Designing a minibinder against a putative pyruvate, phosphate dikinase regulatory protein

The target is a protein from Chloroflexota, annotated as a putative regulator of pyruvate, phosphate dikinase. The sequence used here may be just one domain of it.

Target sequence: MASMAEAAPEQPIQPVYIVSGGVGASGELLTRTVLAQFAGIHAPVTVWPYTHEPGQVQEVVARAAQENALIVHTLVKPDLRRQLIDEAAAAQITSVDLVGPLMDQLTAVLQAEPLGQPGRYRTLFNSYFKRVEAIEFAVNHDDGKRVEDLIRAEIVLLGVSRVGKTPLSIYLSLQGWKVANIPLVSEVPLPAELADVPRERIVGLTIEPQQLLLHRRHRQRHLGIAEGAYADRQAIVEEIRAANHLFYSAGYAVVDITDKPIETSSEEVIAAVTRRLAAEVAL

The site is mostly helical. It takes in a stretch from Tyr121 to Val139, a second from Thr166 to Leu174, and nearby loop residues such as Asp142 and Arg162. The starting binder has 91 residues and no reliably modelled position on the target.

Starting sequence: MKKELREEIEEKLEELDELIDNSDDDDTEEEVERAFKVIDELIEALRKMLGSDHPDGDSPSIMYIAKVLRRKIRRFFKFVFDFDDDDDDDI

Here is the predicted structure of the unmutated complex.
């Protein structure tokens, strides 16, 4: 028997199908550019444009199986892309995904959801990735830390010791908000970086003096702190009054957390921030 | 009770660790979906813990749990998506 593979001048050439939800121009151009690297090869290229429905995918795969074609696709809708990959594999047709790998990398890098929404895992990734970033931000910006990038905060909480800044900032971060909190301490100026934050993002937390007194006395006994102005009723009243004066004179939104569940305080903070931003855009 | 919620969180953190440690190249979609459900349960348990307490009474415990949750979720993403978090600081 003669050798199985003598140097035939041209091997049988698989047709190439370009499958696109649009006109297919980008996929066709890239495919023809790559084909040009293969001297003497003239693979037929057929474009399957406007592929929007599962039935169209079924037809393309069936035709590719009949003609032993290679499929190159630029589908952005995750369901259609998955269907094409799965059906091509079941039909033993090679398929090349030009969009999915790039979309996956850009989704991770940009931390943004594409309009075509990738598969189930990518959607879940984006949801949790935003929460992880928000939690990390809140941890790093707790109690006035890392003021150098305070401008990145979507919400800045101001408040006196034991008003509830830290639990509220973590609660908001679980909802995906980048939150910083900054303590109000007598005779300590606010960070200069706060002036760079849009006023609409800044929320002052206030509380009735009696409730703050109870919180501070509980903390004082728990930690064994000596008595002093920290848990003194008159000093607390003056401290809260000074904080409220600061909030109102600076034009910050104010949320009163007295006797509120954290869910309610959170909703009021979000409403204050989003309402003020919406008012600026409304015209 | 806060103590019961903390124990629930610790159990779910261990379950997530087991899913990550048993994860390899042959992970099924079912195992990945279970890990995401555990993450949802952790977030909800932490939310309940925050809702049941004084604002600053357990700030160190809450902060510790938030740090651990962040780290474990990032480890999980590294396994599932082959994502290298060291790239965040590259040049």
């Amino acid at each position: 028997m003669a050798s199985m593979a003598e140097a035939a001048p041209e091997q049988p050439i698989q047709p190439v199908y370009i499958v696109s939800g649009g006109v297919g121009a980008s996929g066709e151009l890239l495919t023809r550019t790559v084909l040009a690297q293969f001297a003497g090869i003239h693979a037929p290229v057929t474009v399957w444009p406007y592929t929007h429905e599962p039935g169209q995918v079924q037809e393309v795969v069936a035709r590719a199986a009949q003609e032993n074609a290679l499929i190159v696709h630029t589908l952005v809708k995750p369901d259609l892309r998955r269907q094409l990959i799965d059906e091509a594999a079941a039909a033993q047709i090679t398929s090349v995904d030009l969009v999915g790998p790039l979309m996956d990398q850009l989704t991770a890098v940009l931390q943004a959801e594409p309009l075509g929404q990738p598969g189930r895992y990518r959607t879940l990734f984006n949801s949790y990735f935003k929460r992880v970033e928000a939690i990390e931000f809140a941890v790093n910006h707790d109690d006035g830390k890392r003021v150098e990038d305070l401008i990145r905060a979507e919400i800045v909480l101001l408040g006196v010791s034991r008003v509830g800044k830290t639990p509220l900032s973590i609660y908001l971060s679980l909802q995906g908000w980048k939150v910083a909190n900054i303590p109000l301490v007598s005779e300590v100026p606010l960070p200069a970086e706060l002036a760079d934050v849009p006023r609409e993002r800044i929320v002052g937390l206030t509380i009735e003096p009696q409730q703050l007194l109870l919180h501070r006395r509980h903390r004082q006994r728990h930690l064994g702190i000596a008595e002093g102005a920290y848990a003194d009723r008159q000093a607390i009243v003056e401290e809260i009054r000074a904080a409220n004066h600061l909030f109102y004179s600076a034009g910050y939104a104010v949320v009163d957390i007295t006797d509120k569940p954290i869910e309610t305080s959170s909703e009021e903070v979000i409403a204050a921030v989003t309402r003020r931003l919406a008012a600026e855009v409304a015209l | 009770m806060k103590k019961e919620l903390r124990e629930e969180i610790e159990e779910k953190l261990e379950e997530l660790d087991e899913l990550i440690d048993n994860s390899d190249d042959d992970d099924t979609e079912e195992e990945v979906e279970r890990a995401f459900k555990v993450i949802d349960e952790l977030i909800e348990a932490l939310r309940k813990m925050l809702g049941s307490d004084h604002p600053d009474g357990d700030s160190p415990s809450i902060m510790y749990i938030a740090k651990v949750l962040r780290r474990k979720i990032r480890r999980f993403f590294k396994f599932v998506f082959d994502f290298d978090d060291d790239d965040d600081d590259d040049i």

Every structure and every effect on binding described here comes from computational prediction, not from measurement. Each mutant is made from the best design so far and compared with it. Substitutions always refer to the binder.

1. What does E33K do to the starting design? It reverses a charge in the binder's second helix, where Glu33 has no contacts we can assign because the complex is so uncertain. The substitution is predicted to diminish binding. The mutant also lacks a dependable pose, so there are no contacts to explain the drop, and Glu33 stays.

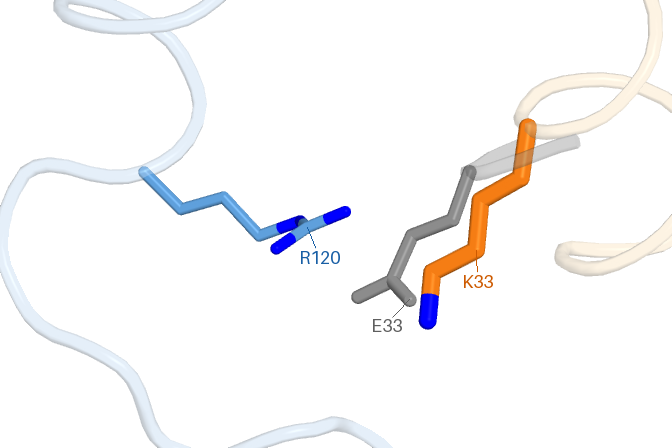
E33K near the target's Arg120, with the old side chain in gray, the new one in orange and target residues in blue, as in all the close-ups. Each close-up shows one of several predicted models, with close polar atoms joined by dashes; only those that persist from model to model count as bonds in the text.

2. How does G51S+M63L fare? Gly51 is in the binder's second helix and Met63 in its third, and neither has a known partner yet. Together the substitutions are predicted to stabilize the complex, and this becomes the best design so far. A definite pose emerges, in which Ser51 hydrogen-bonds to the target's Glu263 and Leu63 rests against its Asp142 and Thr166. Serine adds a hydroxyl, while leucine is less flexible than methionine and may settle more readily on the surface. Either or both could be responsible.

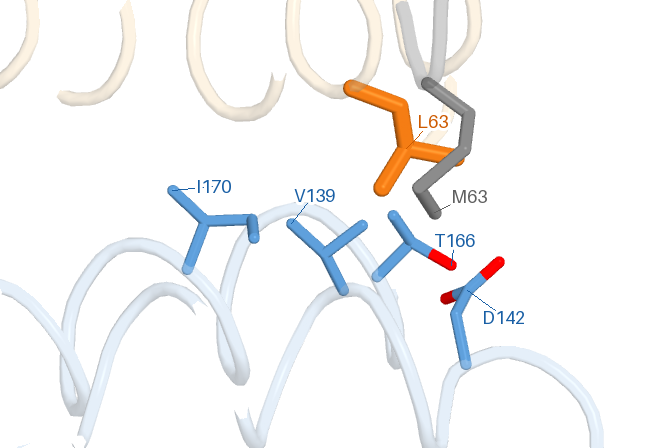
M63L with target residues Val139, Asp142, Thr166 and Ile170.

3. What happens with P55A+L63S? Pro55, in the loop between the binder's second and third helices, touches the target's His215, while Leu63 lies against Asp142 and Thr166. This pair is predicted to destabilize the complex and is dropped. The binder shifts, leaving Ala55 without a consistent partner and Ser63 just grazing the target's Glu136 and Asn140. The backbone hydrogen bond from binder Asp56 to target Arg162 also disappears. A looser loop and the loss of nonpolar bulk at position 63 are both plausible causes.

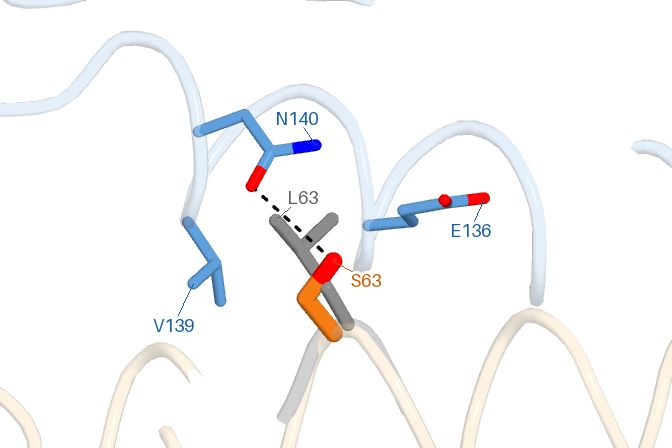
L63S, with the old binder laid onto the new pose, beside target residues Glu136, Val139 and Asn140.

4. What is the effect of R47I+L63Y? Arg47, in the binder's second helix, leans on the target's Tyr171, and Leu63 still meets Asp142 and Thr166. The mutant is predicted to diminish binding, so both original residues stay. No trustworthy pose remains. Isoleucine may lack the reach of arginine, or tyrosine may be too bulky for the space leucine fills, but this mutant cannot separate the two.

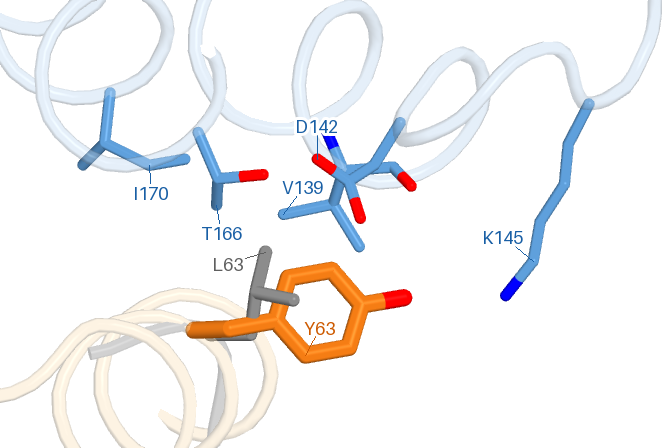
L63Y, with the mutant laid onto the earlier design's pose, among target residues Val139, Asp142, Lys145, Thr166 and Ile170.

5. Where does I43K+L63E lead? Both substitutions put a charge in place of a nonpolar side chain: Ile43 of the second helix, which contacts the target's Tyr128, and Leu63, beside Asp142 and Thr166. They are predicted to destabilize the complex severely and are discarded. The binder no longer finds a clear position. Burying a charge is costly, and in the earlier pose Glu63 would also face the negative Asp142, so either substitution could do harm.

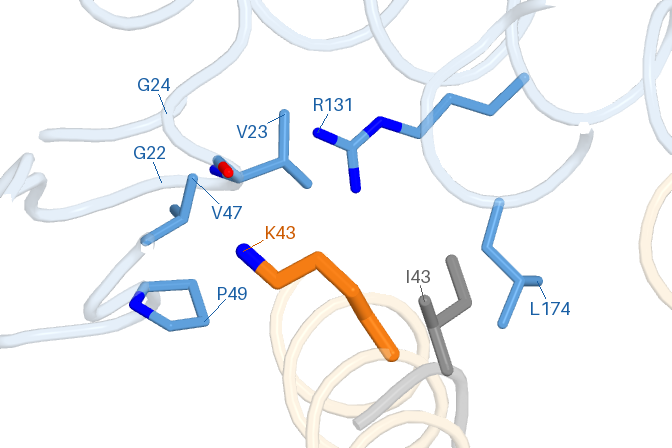
I43K, with the mutant laid onto the earlier design's pose, near target residues including Val23, Arg131 and Leu174.

6. And F36R+D40Y? These positions lie a turn apart on the binder's second helix. Phe36 nestles among the target's Leu124, Phe125 and Tyr128, and Asp40 touches and hydrogen-bonds to that same tyrosine. This mutant is predicted to diminish binding sharply and is set aside. Its placement is too uncertain to read contacts from. Arginine is probably a poor match for such an oily patch, and a large ring at position 40 may be unable to reproduce the short aspartate's hydrogen bond.

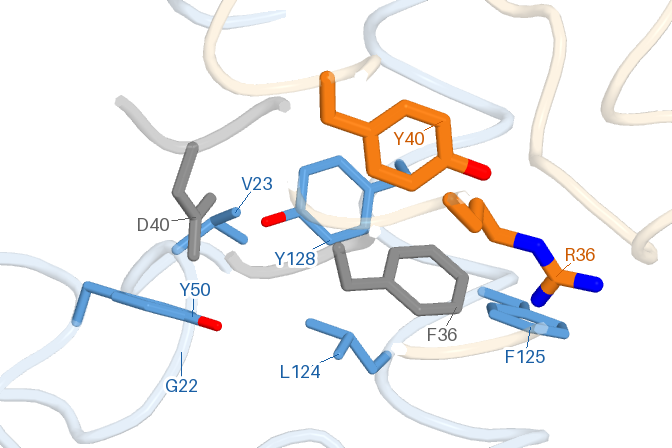
F36R+D40Y, with the mutant laid onto the earlier design's pose, near target residues including Leu124, Phe125 and Tyr128.

7. What comes of D56S+A66E? The binder's loop residue Asp56 holds the target's Arg162 through a salt bridge and a backbone hydrogen bond. Ala66, in the third helix, sits against the target's Ile170. The combination is predicted to destabilize the complex greatly, and it is not kept. Again there is no credible pose. Serine cannot form the salt bridge, and glutamate brings bulk and charge to a small nonpolar contact, though how the damage divides between them is unknown.

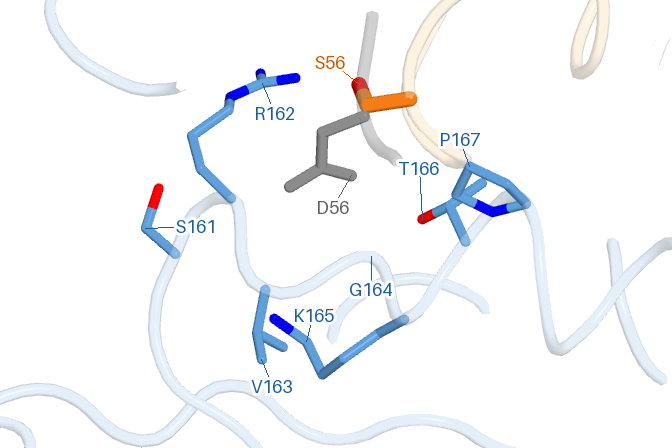
D56S, with the mutant laid onto the earlier design's pose, beside the target segment from Ser161 to Pro167, including Arg162.

8. How does L63Q behave by itself? It replaces the leucine next to the target's Asp142 and Thr166 with an uncharged polar residue of similar size. The substitution is predicted to diminish binding, and Leu63 is retained. The pose becomes unreliable, and this time position 63 alone is responsible. Serine, tyrosine and glutamate also appeared in poorer mutants, and methionine in the poorer starting design, which suggests that this spot suits a compact, branched, nonpolar side chain.

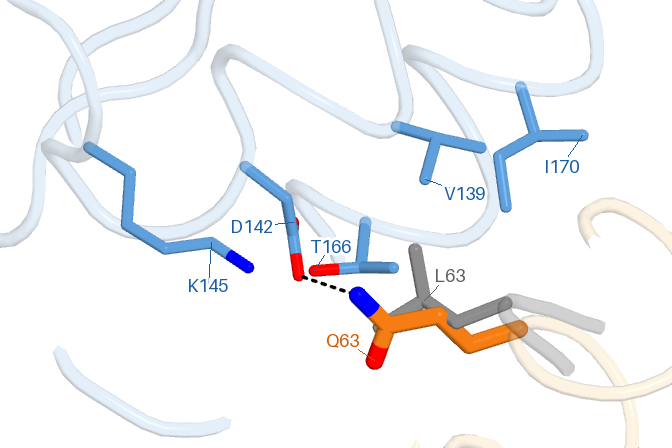
L63Q with target residues Val139, Asp142, Lys145, Thr166 and Ile170.

9. What difference does I43F make? Here an aromatic ring replaces the binder isoleucine that touches the target's Tyr128. This is predicted to boost binding, and the mutant becomes the best design so far. Phe43 keeps the Tyr128 contact and also reaches the target's Arg131 and Leu174. On the binder's third helix, Arg70 now meets Val132 and forms a salt bridge with Glu136. The larger ring probably fills the space between the two target stretches more fully than isoleucine does.

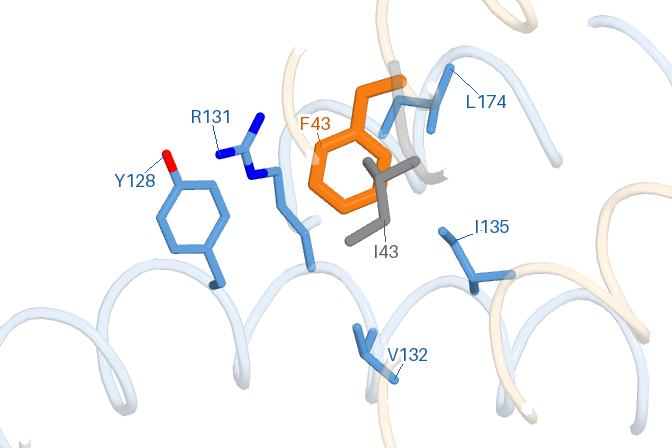
I43F with target residues Tyr128, Arg131, Val132, Ile135 and Leu174.

10. How does the complex respond to E29D+R70A? Glu29, in the binder's second helix, has no lasting contact with the target, while Arg70 has the Val132 contact and Glu136 salt bridge just described. The pair is predicted to boost binding by a large margin, making this the best design so far. Asp29 only brushes the target's Tyr121, and Ala70 sits against Ile135. The target's Leu174 now touches binder Arg47 in place of Phe43. A small residue at position 70 may let the helix seat itself better, outweighing the lost salt bridge, but without single mutants the credit cannot be assigned.

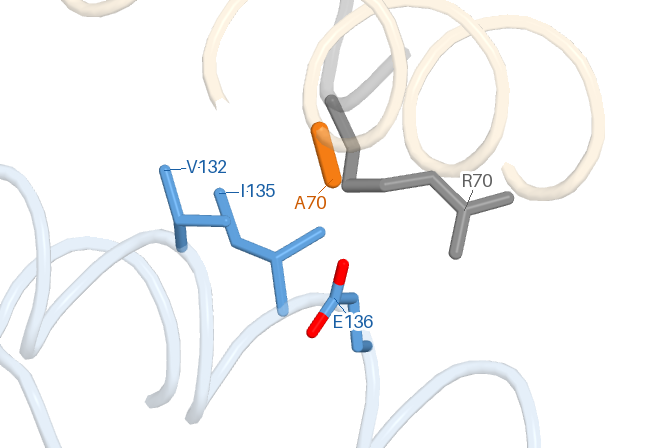
R70A with target residues Val132, Ile135 and Glu136.

11. What does P55D+I62L bring? By now the binder's Pro55 only skims the target's Gly164, Pro167 and His215, while Ile62 of the third helix lies on Pro167 and Ile170. Predicted binding is essentially unchanged, and neither substitution is adopted. Leu62 keeps the same partners, as might be expected of a similar side chain. Asp55 forms a salt bridge with the target's Arg162, but its neighbor Asp56 loses close packing against that arginine, so gain and loss may cancel.

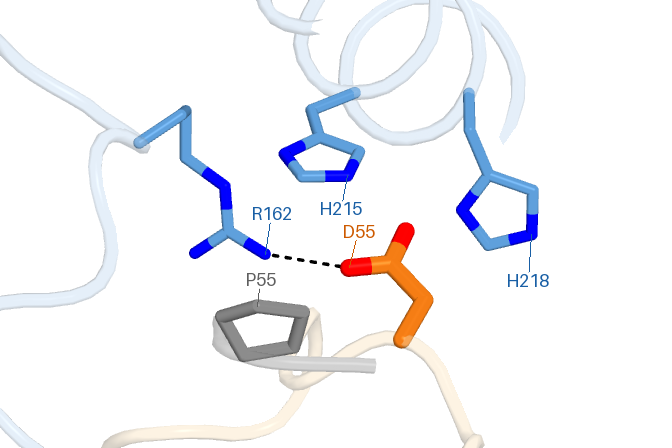
P55D, with the old binder laid onto the new pose, near target residues Arg162, His215 and His218.

12. What about D40S+R47F? On the binder's second helix, Asp40 hydrogen-bonds to the target's Tyr128, and Arg47 lies across Tyr171 and Leu174. The mutant is predicted to destabilize the complex and goes no further. Ser40 hardly reaches Tyr128, whereas Phe47 keeps the arginine's partners and adds Gln175. Farther away, binder Asp56 and Ser59 lose their packing against Arg162 and Thr166, respectively. The missing hydrogen bond is a plausible cause, though the new ring might also disturb how the binder sits.

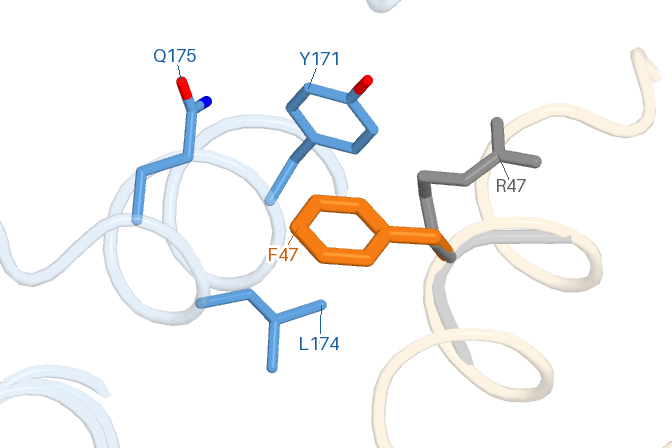
R47F, with the old binder laid onto the new pose, beside target residues Tyr171, Leu174 and Gln175.

13. How does K67R+D87E compare? Both substitutions preserve charge. Lys67, in the third helix, touches the target's Val139, and Asp87, in the binder's acidic tail, has no regular partner. The prediction shows no real change in binding, so the best design so far stands. Arg67 still meets Val139 but lies near the target's similarly charged Lys145, and binder Asp56 loses its packing on Arg162. Glu87 stays unengaged, so it probably has little influence.

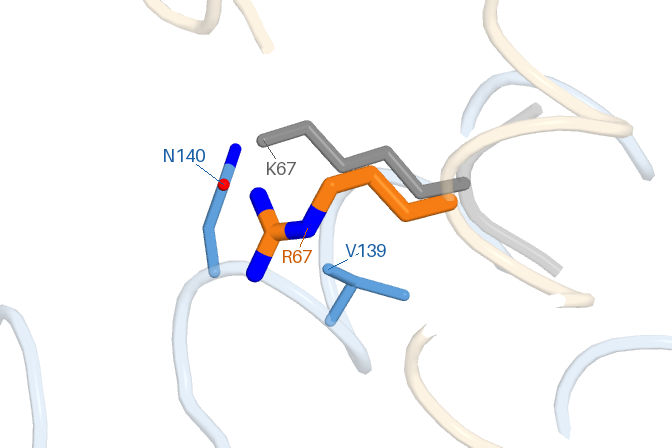
K67R with target residues Val139 and Asn140.

14. What does K67R do alone? The same lysine against the target's Val139 becomes arginine, with the tail untouched. The predicted stability of the complex stays about level, and Lys67 is kept. Arg67 maintains the contact, and binder Phe43 regains its touch on Leu174 to no evident benefit. Valine has no charge to pair with, so it likely meets the hydrocarbon stem that lysine and arginine both offer.

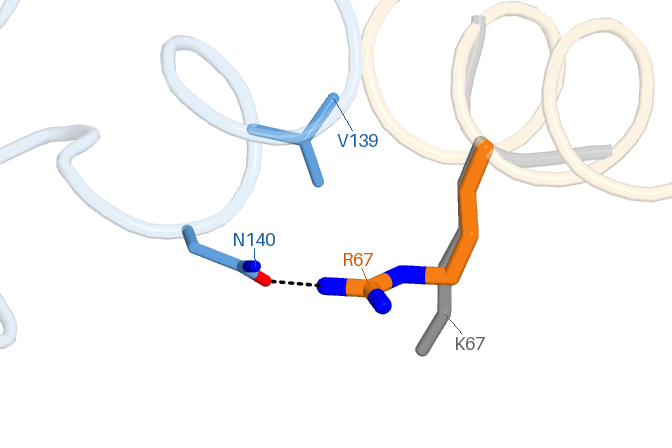
K67R on its own, with target residues Val139 and Asn140.

15. What results from K67R+R74W? Along with the swap beside Val139, this replaces the third helix's Arg74, which rests on the target's Phe129 and forms a salt bridge with Glu136. The mutant is predicted to leave binding much as it was and is not carried forward. Arg67 stays on Val139, while Trp74 spreads over Phe129, Val132, Glu133 and Glu136 and hydrogen-bonds to the last. Binder Phe43 picks up Val132 and Leu174, but Ala70 loses Ile135 and Asp56 packs less well on Arg162. Since K67R alone is neutral, tryptophan's broader contact seems only to make up for the salt bridge and packing lost.

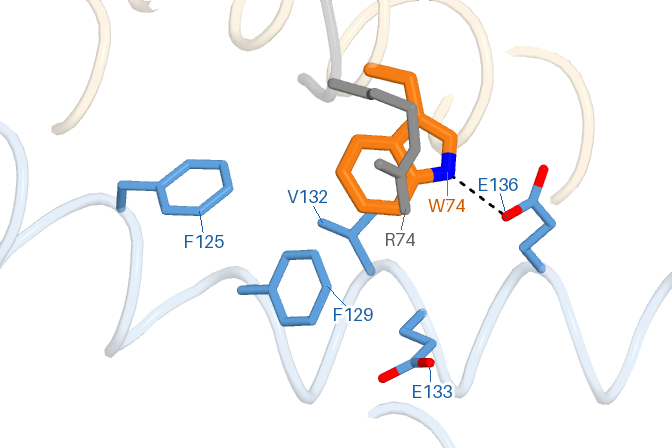
R74W with target residues Phe125, Phe129, Val132, Glu133 and Glu136.

The best design overall is mutant 10, which carries E29D+I43F+G51S+M63L+R70A. It is predicted to bind far better than the starting design, through a confidently modelled interface.

Final sequence: MKKELREEIEEKLEELDELIDNSDDDDTDEEVERAFKVIDELFEALRKMLSSDHPDGDSPSILYIAKVLARKIRRFFKFVFDFDDDDDDDI

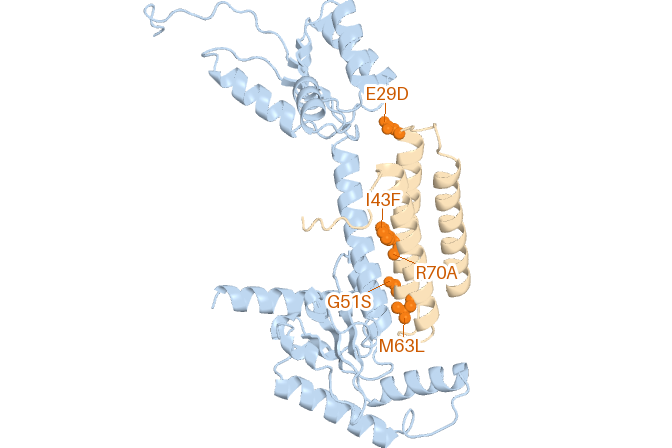
The whole final complex, with the target in pale blue, the binder in pale orange and the side chains that differ from the start as orange spheres.

So what does this target want? The predictions favor two helices that cover its exposed aromatic and aliphatic residues with nonpolar side chains. Binder Phe36, Phe43 and Phe77 gather around the target's Tyr128, with Phe43 doing better than isoleucine, and Phe81 and Phe83 help cover Phe125. Binder Leu46, Leu50, Ile62 and Ala66 line the stretch from Pro167 to Leu174. Several of these positions were never varied, so their role rests on the modelled contacts alone. Position 63 favors leucine, and alanine at 70 belongs to the pair with the largest predicted gain.

Among the binder's polar residues, the predictions favor keeping Glu33 and Asp40, which hydrogen-bond to the target's Tyr121 and Tyr128, along with Asp56 for Arg162 and Arg47 across Tyr171. Position 67 tolerates lysine or arginine, and position 74 appears to accept arginine or tryptophan. The changes to avoid are a polar residue at 63, lysine at 33 and, on the evidence of paired substitutions, charges at 36, 43 or 66 or removal of the aspartates at 40 and 56. An extra contact or salt bridge does not by itself improve predicted binding.